Sequence edits to a minibinder against a bacterial DUF3467 protein

The target is a bacterial DUF3467 domain-containing protein, represented by this sequence: MENNNQEGQLNIELDEKTAEGIYSNLAIINHSNTEFVLDFISIMPGVPKAKVKSRIVLTPQHAKRLLGALHENIKRFENQHGEIKETEQPNIPLNFGPTGQA

The starting design is an 82-residue minibinder: GLPEWVKSLVEYLKEQRKKYGSGQVVFLDGIPLTKEEIEAILDATDELYITDVPNEEDLKNLPDVDVEILGDNSKLYRLRKQ

Predicted starting complex, target first:
């Protein structure tokens, strides 16, 4: 009979390659009447070419909702870790002199 | 000349814009661009958002480019052709 498997239920799997994730500092957003297309790219200075690492396709409604969800998640991050600022003190090599002071 | 990654990006933007039409946005975080690179990218896309501008005077010298500065502590520059 059929039912040779039940793999069709709902399988959410994260393969090893995808689980590594991608660093992205370049996003390209396109849209049509029916979809938003987000391309994520990593640019490293000195590297001659960049590749689109990931393409995400969303309906316009989903894209709008995702914007709201990300906004809320950032608010939670800031409530727990403080405001995200460009001058937030990164512990870059500088702190290997004296901590906070020389 | 333009770095290869910029040339590659420009070609990609033109292909995608041809497919999807106007309204394309490019967001580049943390990588400074020269005036020539900005001009090349803006020739290929509709809006460019960048966060690292070492010399803001270069933005003033971009003909026919609208520059809007957004954000507070981590300036976000929106560039687009007039």
């Amino acid at each position: 009979m059929e039912n040779n498997n039940q793999e069709g239920q709902l399988n959410i799997e994260l393969d090893e390659k995808t689980a590594e994730g991608i660093y992205s500092n370049l996003a390209i957003i396109n849209h049509s009447n029916t979809e938003f297309v987000l391309d994520f790219i990593s640019i490293m200075p000195g590297v001659p070419k960049a590749k689109v690492k990931s393409r995400i396709v969303l309906t316009p409604q989903h894209a709008k909702r995702l914007l709201g969800a990300l906004h809320e998640n950032i608010k939670r991050f800031e409530n727990q870790h403080g405001e995200i600022k460009e001058t937030e003190q990164p512990n870059i090599p500088l702190n290997f002199g004296p901590t906070g002071q020389a | 000349g333009l770095p290869e990654w910029v040339k590659s990006l420009v070609e990609y933007l033109k292909e995608q814009r041809k497919k999807y039409g106007s309204g394309q946005v490019v967001f580049l975080d943390g990588i400074p661009l020269t005036k020539e690179e900005i001009e090349a990218i803006l020739d290929a896309t509709d809006e460019l958002y960048i966060t690292d501008v070492p010399n803001e005077e270069d933005l003033k010298n971009l003909p026919d480019v609208d520059v809007e500065i957004l954000g507070d502590n981590s300036k976000l520059y929106r560039l687009r052709k007039q």

All structures and effects on binding described here are computational predictions, not measurements.

The first variant is Val25→Tyr + Val26→Ser, in the binder's first strand. Val25 hydrogen-bonds through its backbone to that of target Ile29, while Val26 only grazes target Leu26, Ala27 and Ile28. With both edits in place, the binder is predicted to bind far more loosely, and the starting sequence remains the working design. No reliable bound arrangement emerges. Losing two strand-favoring valines may undermine pairing with the target strand, although neither edit can be blamed alone.

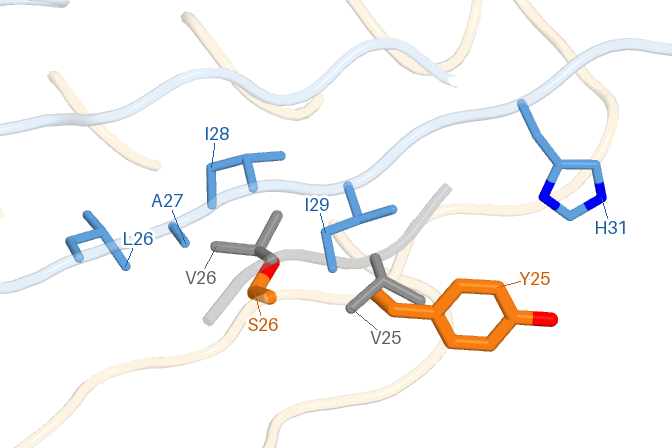
Val25→Tyr + Val26→Ser near target Leu26 to Ile29 and His31, with old side chains gray, new ones orange and target residues blue. Throughout, dashed lines are the polar contacts of just the one model drawn; the text follows the consensus of the predictions, so the two can differ.

Leu28→Glu alters a residue of the same binder strand that rests against target Leu26. Given this edit, the model expects greatly diminished binding, and the variant is dropped. The binder cannot be placed with confidence, plausibly because a carboxylate is costly to bury against a hydrophobic side chain.

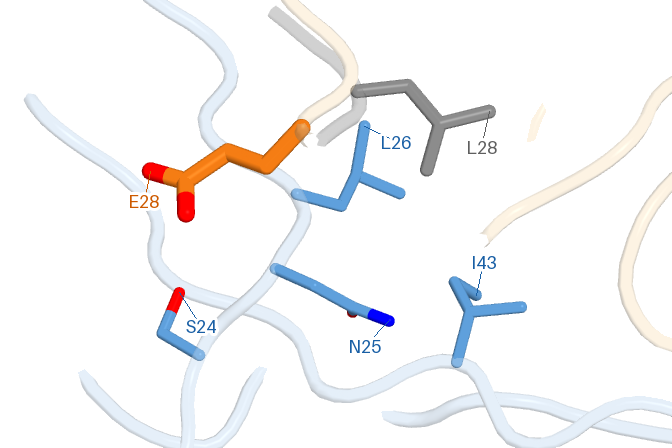
Leu28→Glu laid onto the earlier pose, with target Ser24, Asn25, Leu26 and Ile43.

Gln24→Thr lies in the loop just before that strand, where the glutamine contacts target Ile28 and hydrogen-bonds to target Asn30. The edit is predicted to be detrimental to binding and is not kept. The resulting complex is uncertain, but the shorter, branched threonine may be unable to reach the same partners.

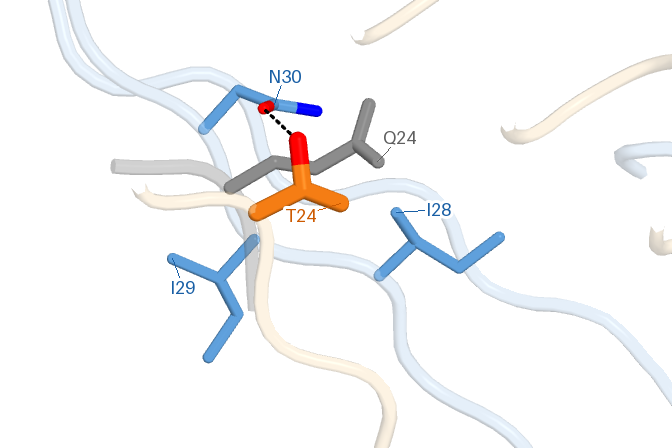
Gln24→Thr beside target Ile28, Ile29 and Asn30.

In the binder's first helix, Tyr20→Ser replaces a ring that lies against target Asn30, His31 and Val37. The computed result is a loss of binding relative to the working design, so tyrosine stays. There is no dependable structure to inspect, though serine is probably too small to cover this patch.

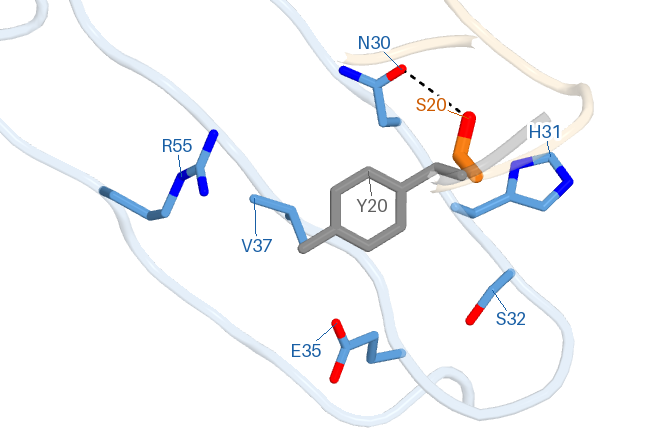
Tyr20→Ser with target residues including Asn30, His31 and Val37.

Phe27→Tyr adds a hydroxyl to a binder strand residue whose backbone pairs with target Ala27. It likely leaves complex formation unaffected and is not carried forward. Tyrosine keeps the backbone bond and leans on that alanine, while binder Asn73 gains contact with target Glu83. The main contribution here seems to come from the backbone, which either ring can support.

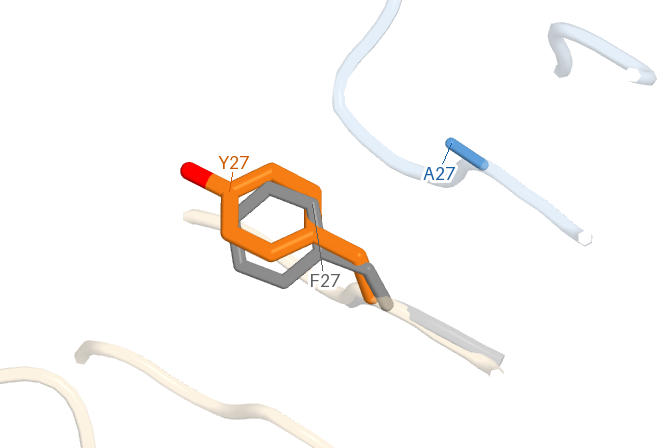
Phe27→Tyr next to target Ala27.

Gln24→His returns to the binder glutamine that meets target Ile28 and Asn30. When it is modeled, the complex is destabilized, and glutamine is retained. No trustworthy placement is found. Histidine can form hydrogen bonds, but its rigid ring may not present them where a flexible amide does.

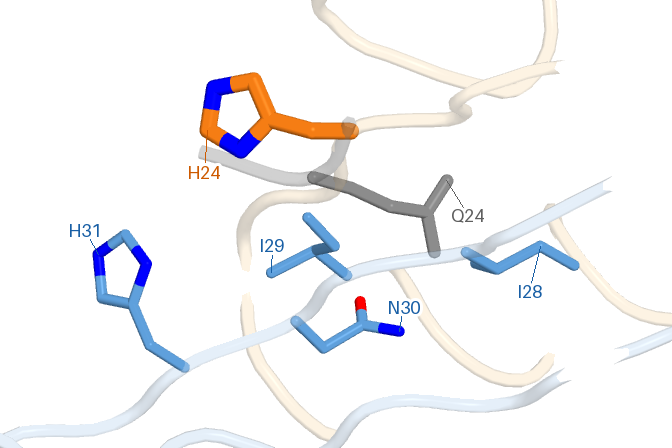
Gln24→His laid onto the earlier pose, with target Ile28 to His31.

Gly23→Ser + Ser74→Tyr changes two binder loops. Gly23 only brushes target Ile29 and His31, and Ser74 is similarly marginal at target Glu86. With the pair introduced, the binder is expected to bind about as before, and neither edit is kept. Ser23 contacts target His31 and bonds to its backbone, and Tyr74 lies against target Glu86. Binder Ser22 also reaches target His31, while binder Tyr20 and Asn73 hydrogen-bond to target Arg55 and Glu83, respectively. The contacts do not explain why these additions bring no benefit.

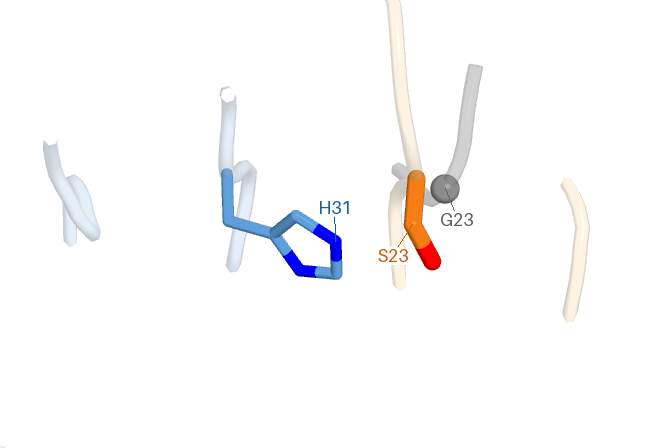
Gly23→Ser beside target His31.

Gln24→Leu puts a hydrocarbon in place of the binder amide that touches target Ile28 and bonds to target Asn30. Given leucine here, the model expects sharply diminished binding, and the edit is discarded. The bound geometry is again unresolved. Since the polar threonine and histidine cost less, the position appears to need polarity as well as glutamine's reach.

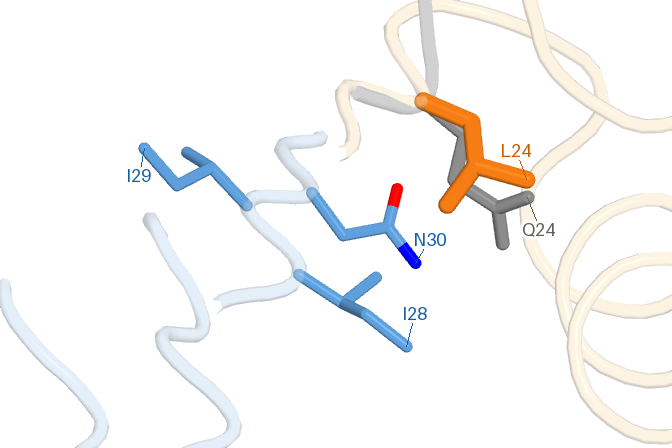
Gln24→Leu with target Ile28, Ile29 and Asn30.

The next variant is Ile31→Trp + Asp64→Asn, both in binder loops. Ile31 sits against target Ile43, whereas Asp64 has no persistent partner on the target. Predicted binding shows a gain, and this variant becomes the working design. Trp31 spreads across target Ile43, Met44 and Pro45, although binder Glu4 loses contact with target Pro48 and binder Asp29 no longer nestles against target Asn25. The broad indole plausibly suits this nonpolar loop, but this comparison cannot separate the two edits.

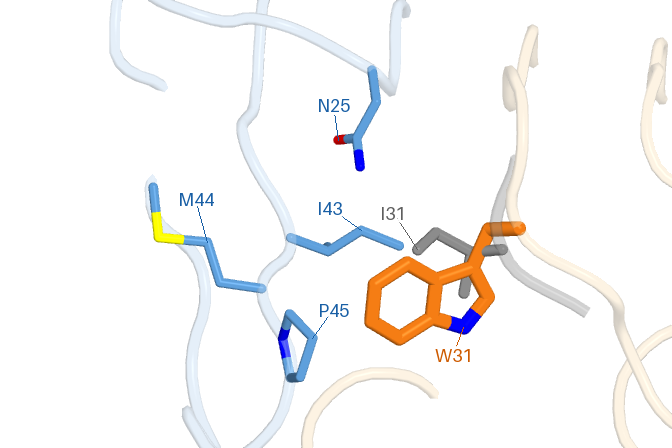
Ile31→Trp with target Asn25, Ile43, Met44 and Pro45.

Gln16→Arg replaces a residue of the binder's first helix that hydrogen-bonds to target Arg55. It likely makes little difference to complex formation and is not adopted. The new arginine sits near the like charge of target Arg55, but binder Lys19 no longer does. Binder Glu4 regains target Pro48, and binder Tyr20 touches target Ser32 and bonds to target Glu35. These adjustments may offset the lost bond.

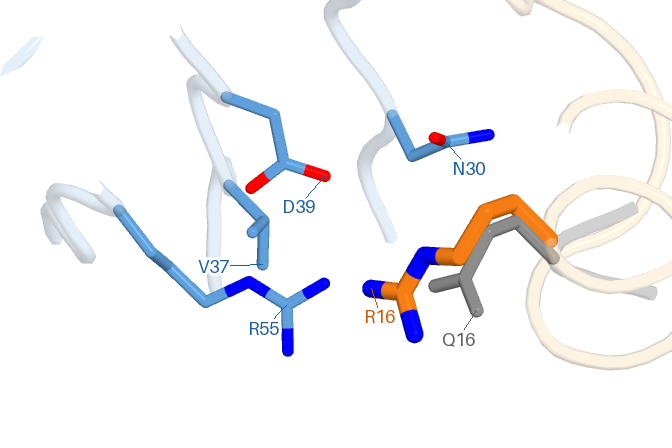
Gln16→Arg among target Asn30, Val37, Asp39 and Arg55.

Ser22→Pro affects a binder loop residue with no lasting target contact. When it is modeled, the complex is stabilized, and the edit joins the working design. Pro22 merely skims target His31, and binder Tyr12 settles against target Asp39. These small changes hardly explain the gain; proline may instead stiffen the turn between helix and strand in a shape suited to binding.

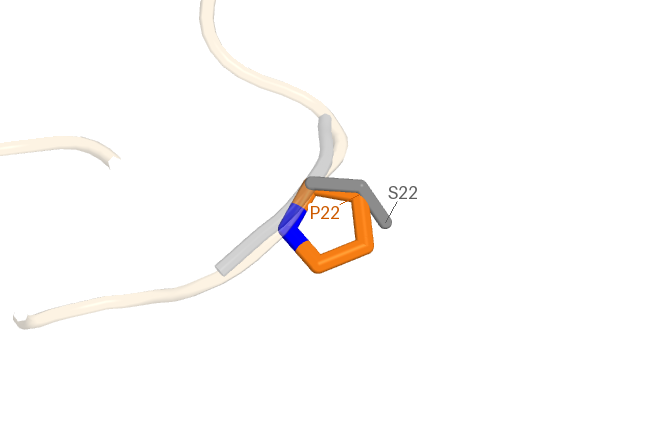
Ser22→Pro, with no target residue near enough to be drawn.

Val25→Ile + Phe27→Pro edits binder strand residues that now meet target Ile29 and Ala27, respectively, through both backbone hydrogen bonds and close packing. Once these edits are made, the binder is predicted to hold the target far more loosely, and both are rejected. No credible complex is obtained. Proline is the likelier cause, as it lacks the amide hydrogen used in strand pairing, but the pair of edits leaves this open.

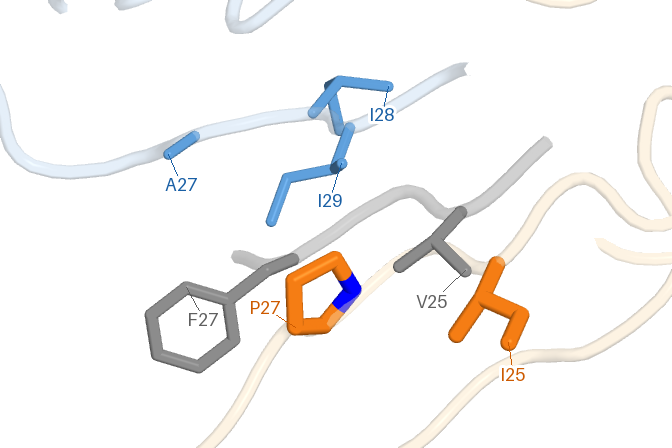
Val25→Ile + Phe27→Pro opposite target Ala27, Ile28 and Ile29.

Phe27→Pro is then made alone, at the binder position paired with target Ala27. The model expects severely diminished binding, so phenylalanine stays. The binder again has no reliable placement. Proline is thus sufficient for the loss, and since tyrosine is tolerated here, disrupted backbone pairing is the probable reason.

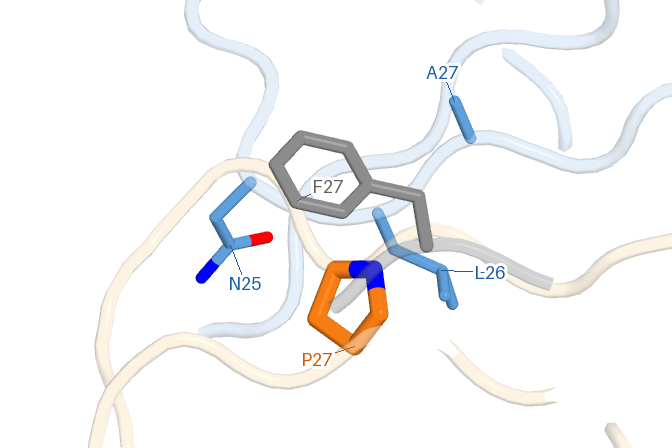
Phe27→Pro laid onto the earlier pose, with target Asn25, Leu26 and Ala27.

Trp31→Ile restores the binder's original residue where tryptophan covers target Ile43, Met44 and Pro45. Applied to the working design, it is predicted to be detrimental to binding, and tryptophan remains. Isoleucine reaches only target Ile43. Because binder Asn64 is present in both designs, this isolates a benefit of tryptophan, most likely its wider coverage of the loop.

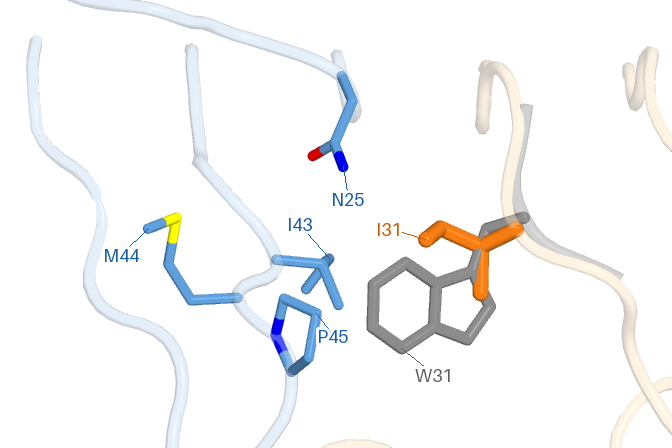
Trp31→Ile with target Asn25, Ile43, Met44 and Pro45.

Ser74→Leu changes a binder loop serine that, in the working design, touches and hydrogen-bonds to target Glu86. The computed result is a gain in binding, and the edit is carried forward. Leucine gives up that hydrogen bond but stays against the glutamate, while binder Asn73 gains contact with target Lys85 and a backbone bond to target Glu86. Leucine may help align the two backbones. Contact with the glutamate alone seems insufficient, since tyrosine also made it, without benefit, in an earlier double edit.

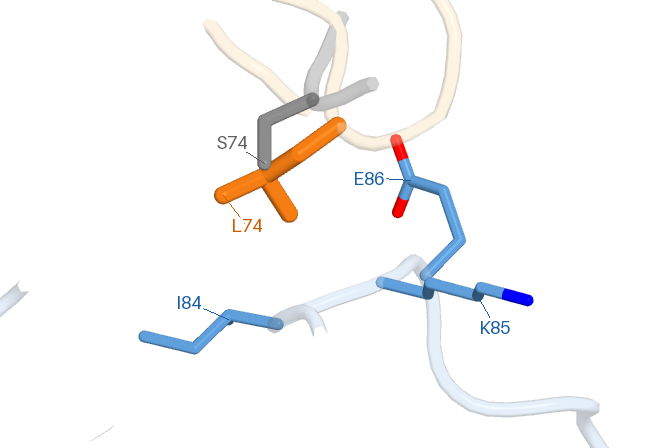
Ser74→Leu, the old binder laid onto the new pose, with target Ile84, Lys85 and Glu86.

Tyr12→Phe + Asn55→Ser combines a helix edit with a loop edit. Binder Tyr12 lies against target Ile28, Asp39 and Val52 and hydrogen-bonds to target Asp39 and Arg55; binder Asn55 has no stable target contact. The pair likely leaves complex formation unchanged and is set aside. Phe12 retains only target Ile28 and Val52, and binder Leu74 picks up target Lys85. The ring may matter more than its hydroxyl, although compensation by the second edit cannot be excluded.

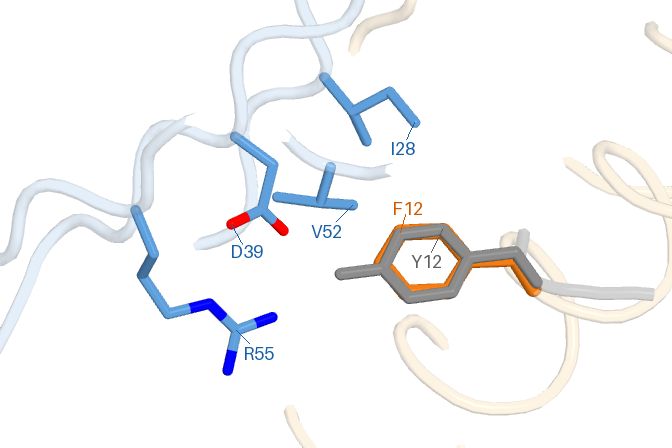
Tyr12→Phe among target Ile28, Asp39, Val52 and Arg55.

Lys35→His falls in the binder's second helix, at a residue without consistent target contact. When it is modeled, the complex is essentially unaffected, and lysine is kept. Histidine finds no regular partner either, as expected for a position outside the interface.

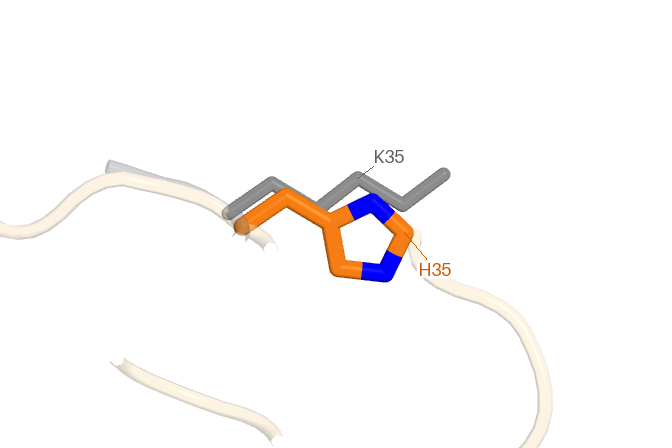
Lys35→His, with no target residue close enough to be shown.

Tyr20→Phe removes the hydroxyl from the binder ring now resting on target Asn30 and Val37. With this edit, the binder is predicted to bind much as before, and the working design stands. Phenylalanine keeps both contacts and also touches target His31. Set beside the loss with serine, this suggests that the ring is the useful part.

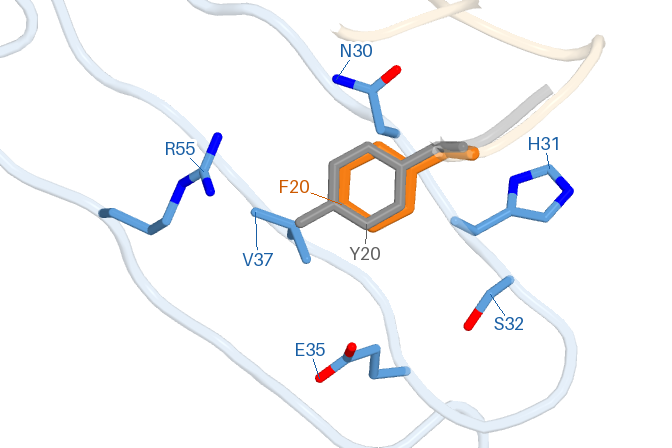
Tyr20→Phe with target residues including Asn30, His31 and Val37.

Gln16→Leu exchanges the binder glutamine bonded to target Arg55 for a nonpolar residue. The model expects largely unaltered binding, and the edit is not taken up. Leucine makes only glancing contact with target Ile28, Asn30, Asp39 and Arg55. As arginine is also tolerated, the glutamine's hydrogen bond appears dispensable.

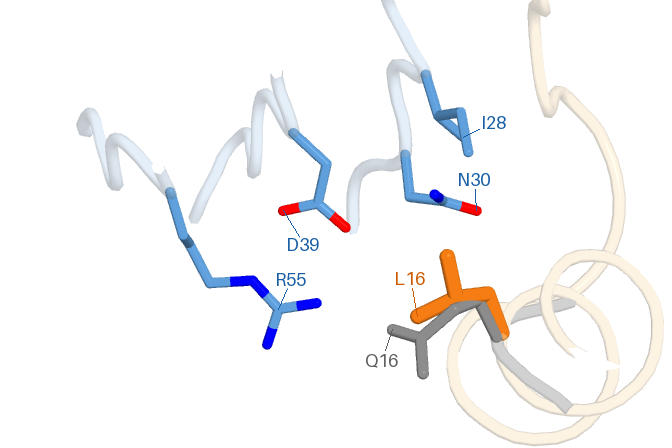
Gln16→Leu near target Ile28, Asn30, Asp39 and Arg55.

The best design overall carries Ser22→Pro + Ile31→Trp + Asp64→Asn + Ser74→Leu. It has a confidently modeled interface and is predicted to bind far better than the starting design.

Its sequence is: GLPEWVKSLVEYLKEQRKKYGPGQVVFLDGWPLTKEEIEAILDATDELYITDVPNEEDLKNLPNVDVEILGDNLKLYRLRKQ

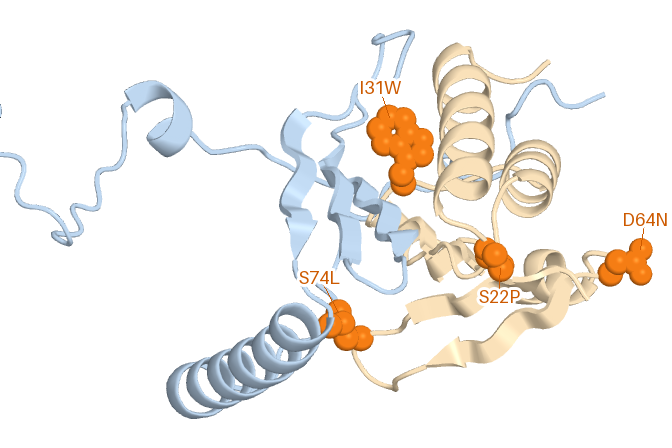
The final complex, with the target pale blue, the binder pale orange and side chains that differ from the start as orange spheres.

The predictions favor a binder built around strand pairing, with the backbones of binder Val25, Phe27 and Asp29 bonded to target Ile29, Ala27 and Asn25. Binder position 27 accepts phenylalanine or tyrosine, while position 28 favors a hydrophobic side chain against target Leu26. At binder position 24, glutamine is preferred to every alternative tried, although in the final model it contacts target Ile28 and Asn30 without its initial hydrogen bond.

Alongside the strand, the first helix supplies nonpolar surface. Aromatic rings suit binder positions 12 and 20, apparently with little need for their hydroxyls, and position 16 is permissive. Binder Trp5, Leu9 and Leu13 meet target Ile43, Leu26 and Ile28, respectively, but their importance is untested. In the binder's loops, the predictions favor tryptophan at 31 over target Ile43 to Pro45, proline at 22, and leucine at 74 beside target Glu86. They disfavor proline within the pairing strand, replacing its two valines with tyrosine and serine, a negative charge facing target Leu26, and smaller side chains such as serine at binder position 20 or isoleucine at 31. Added contacts alone do not ensure better predicted binding.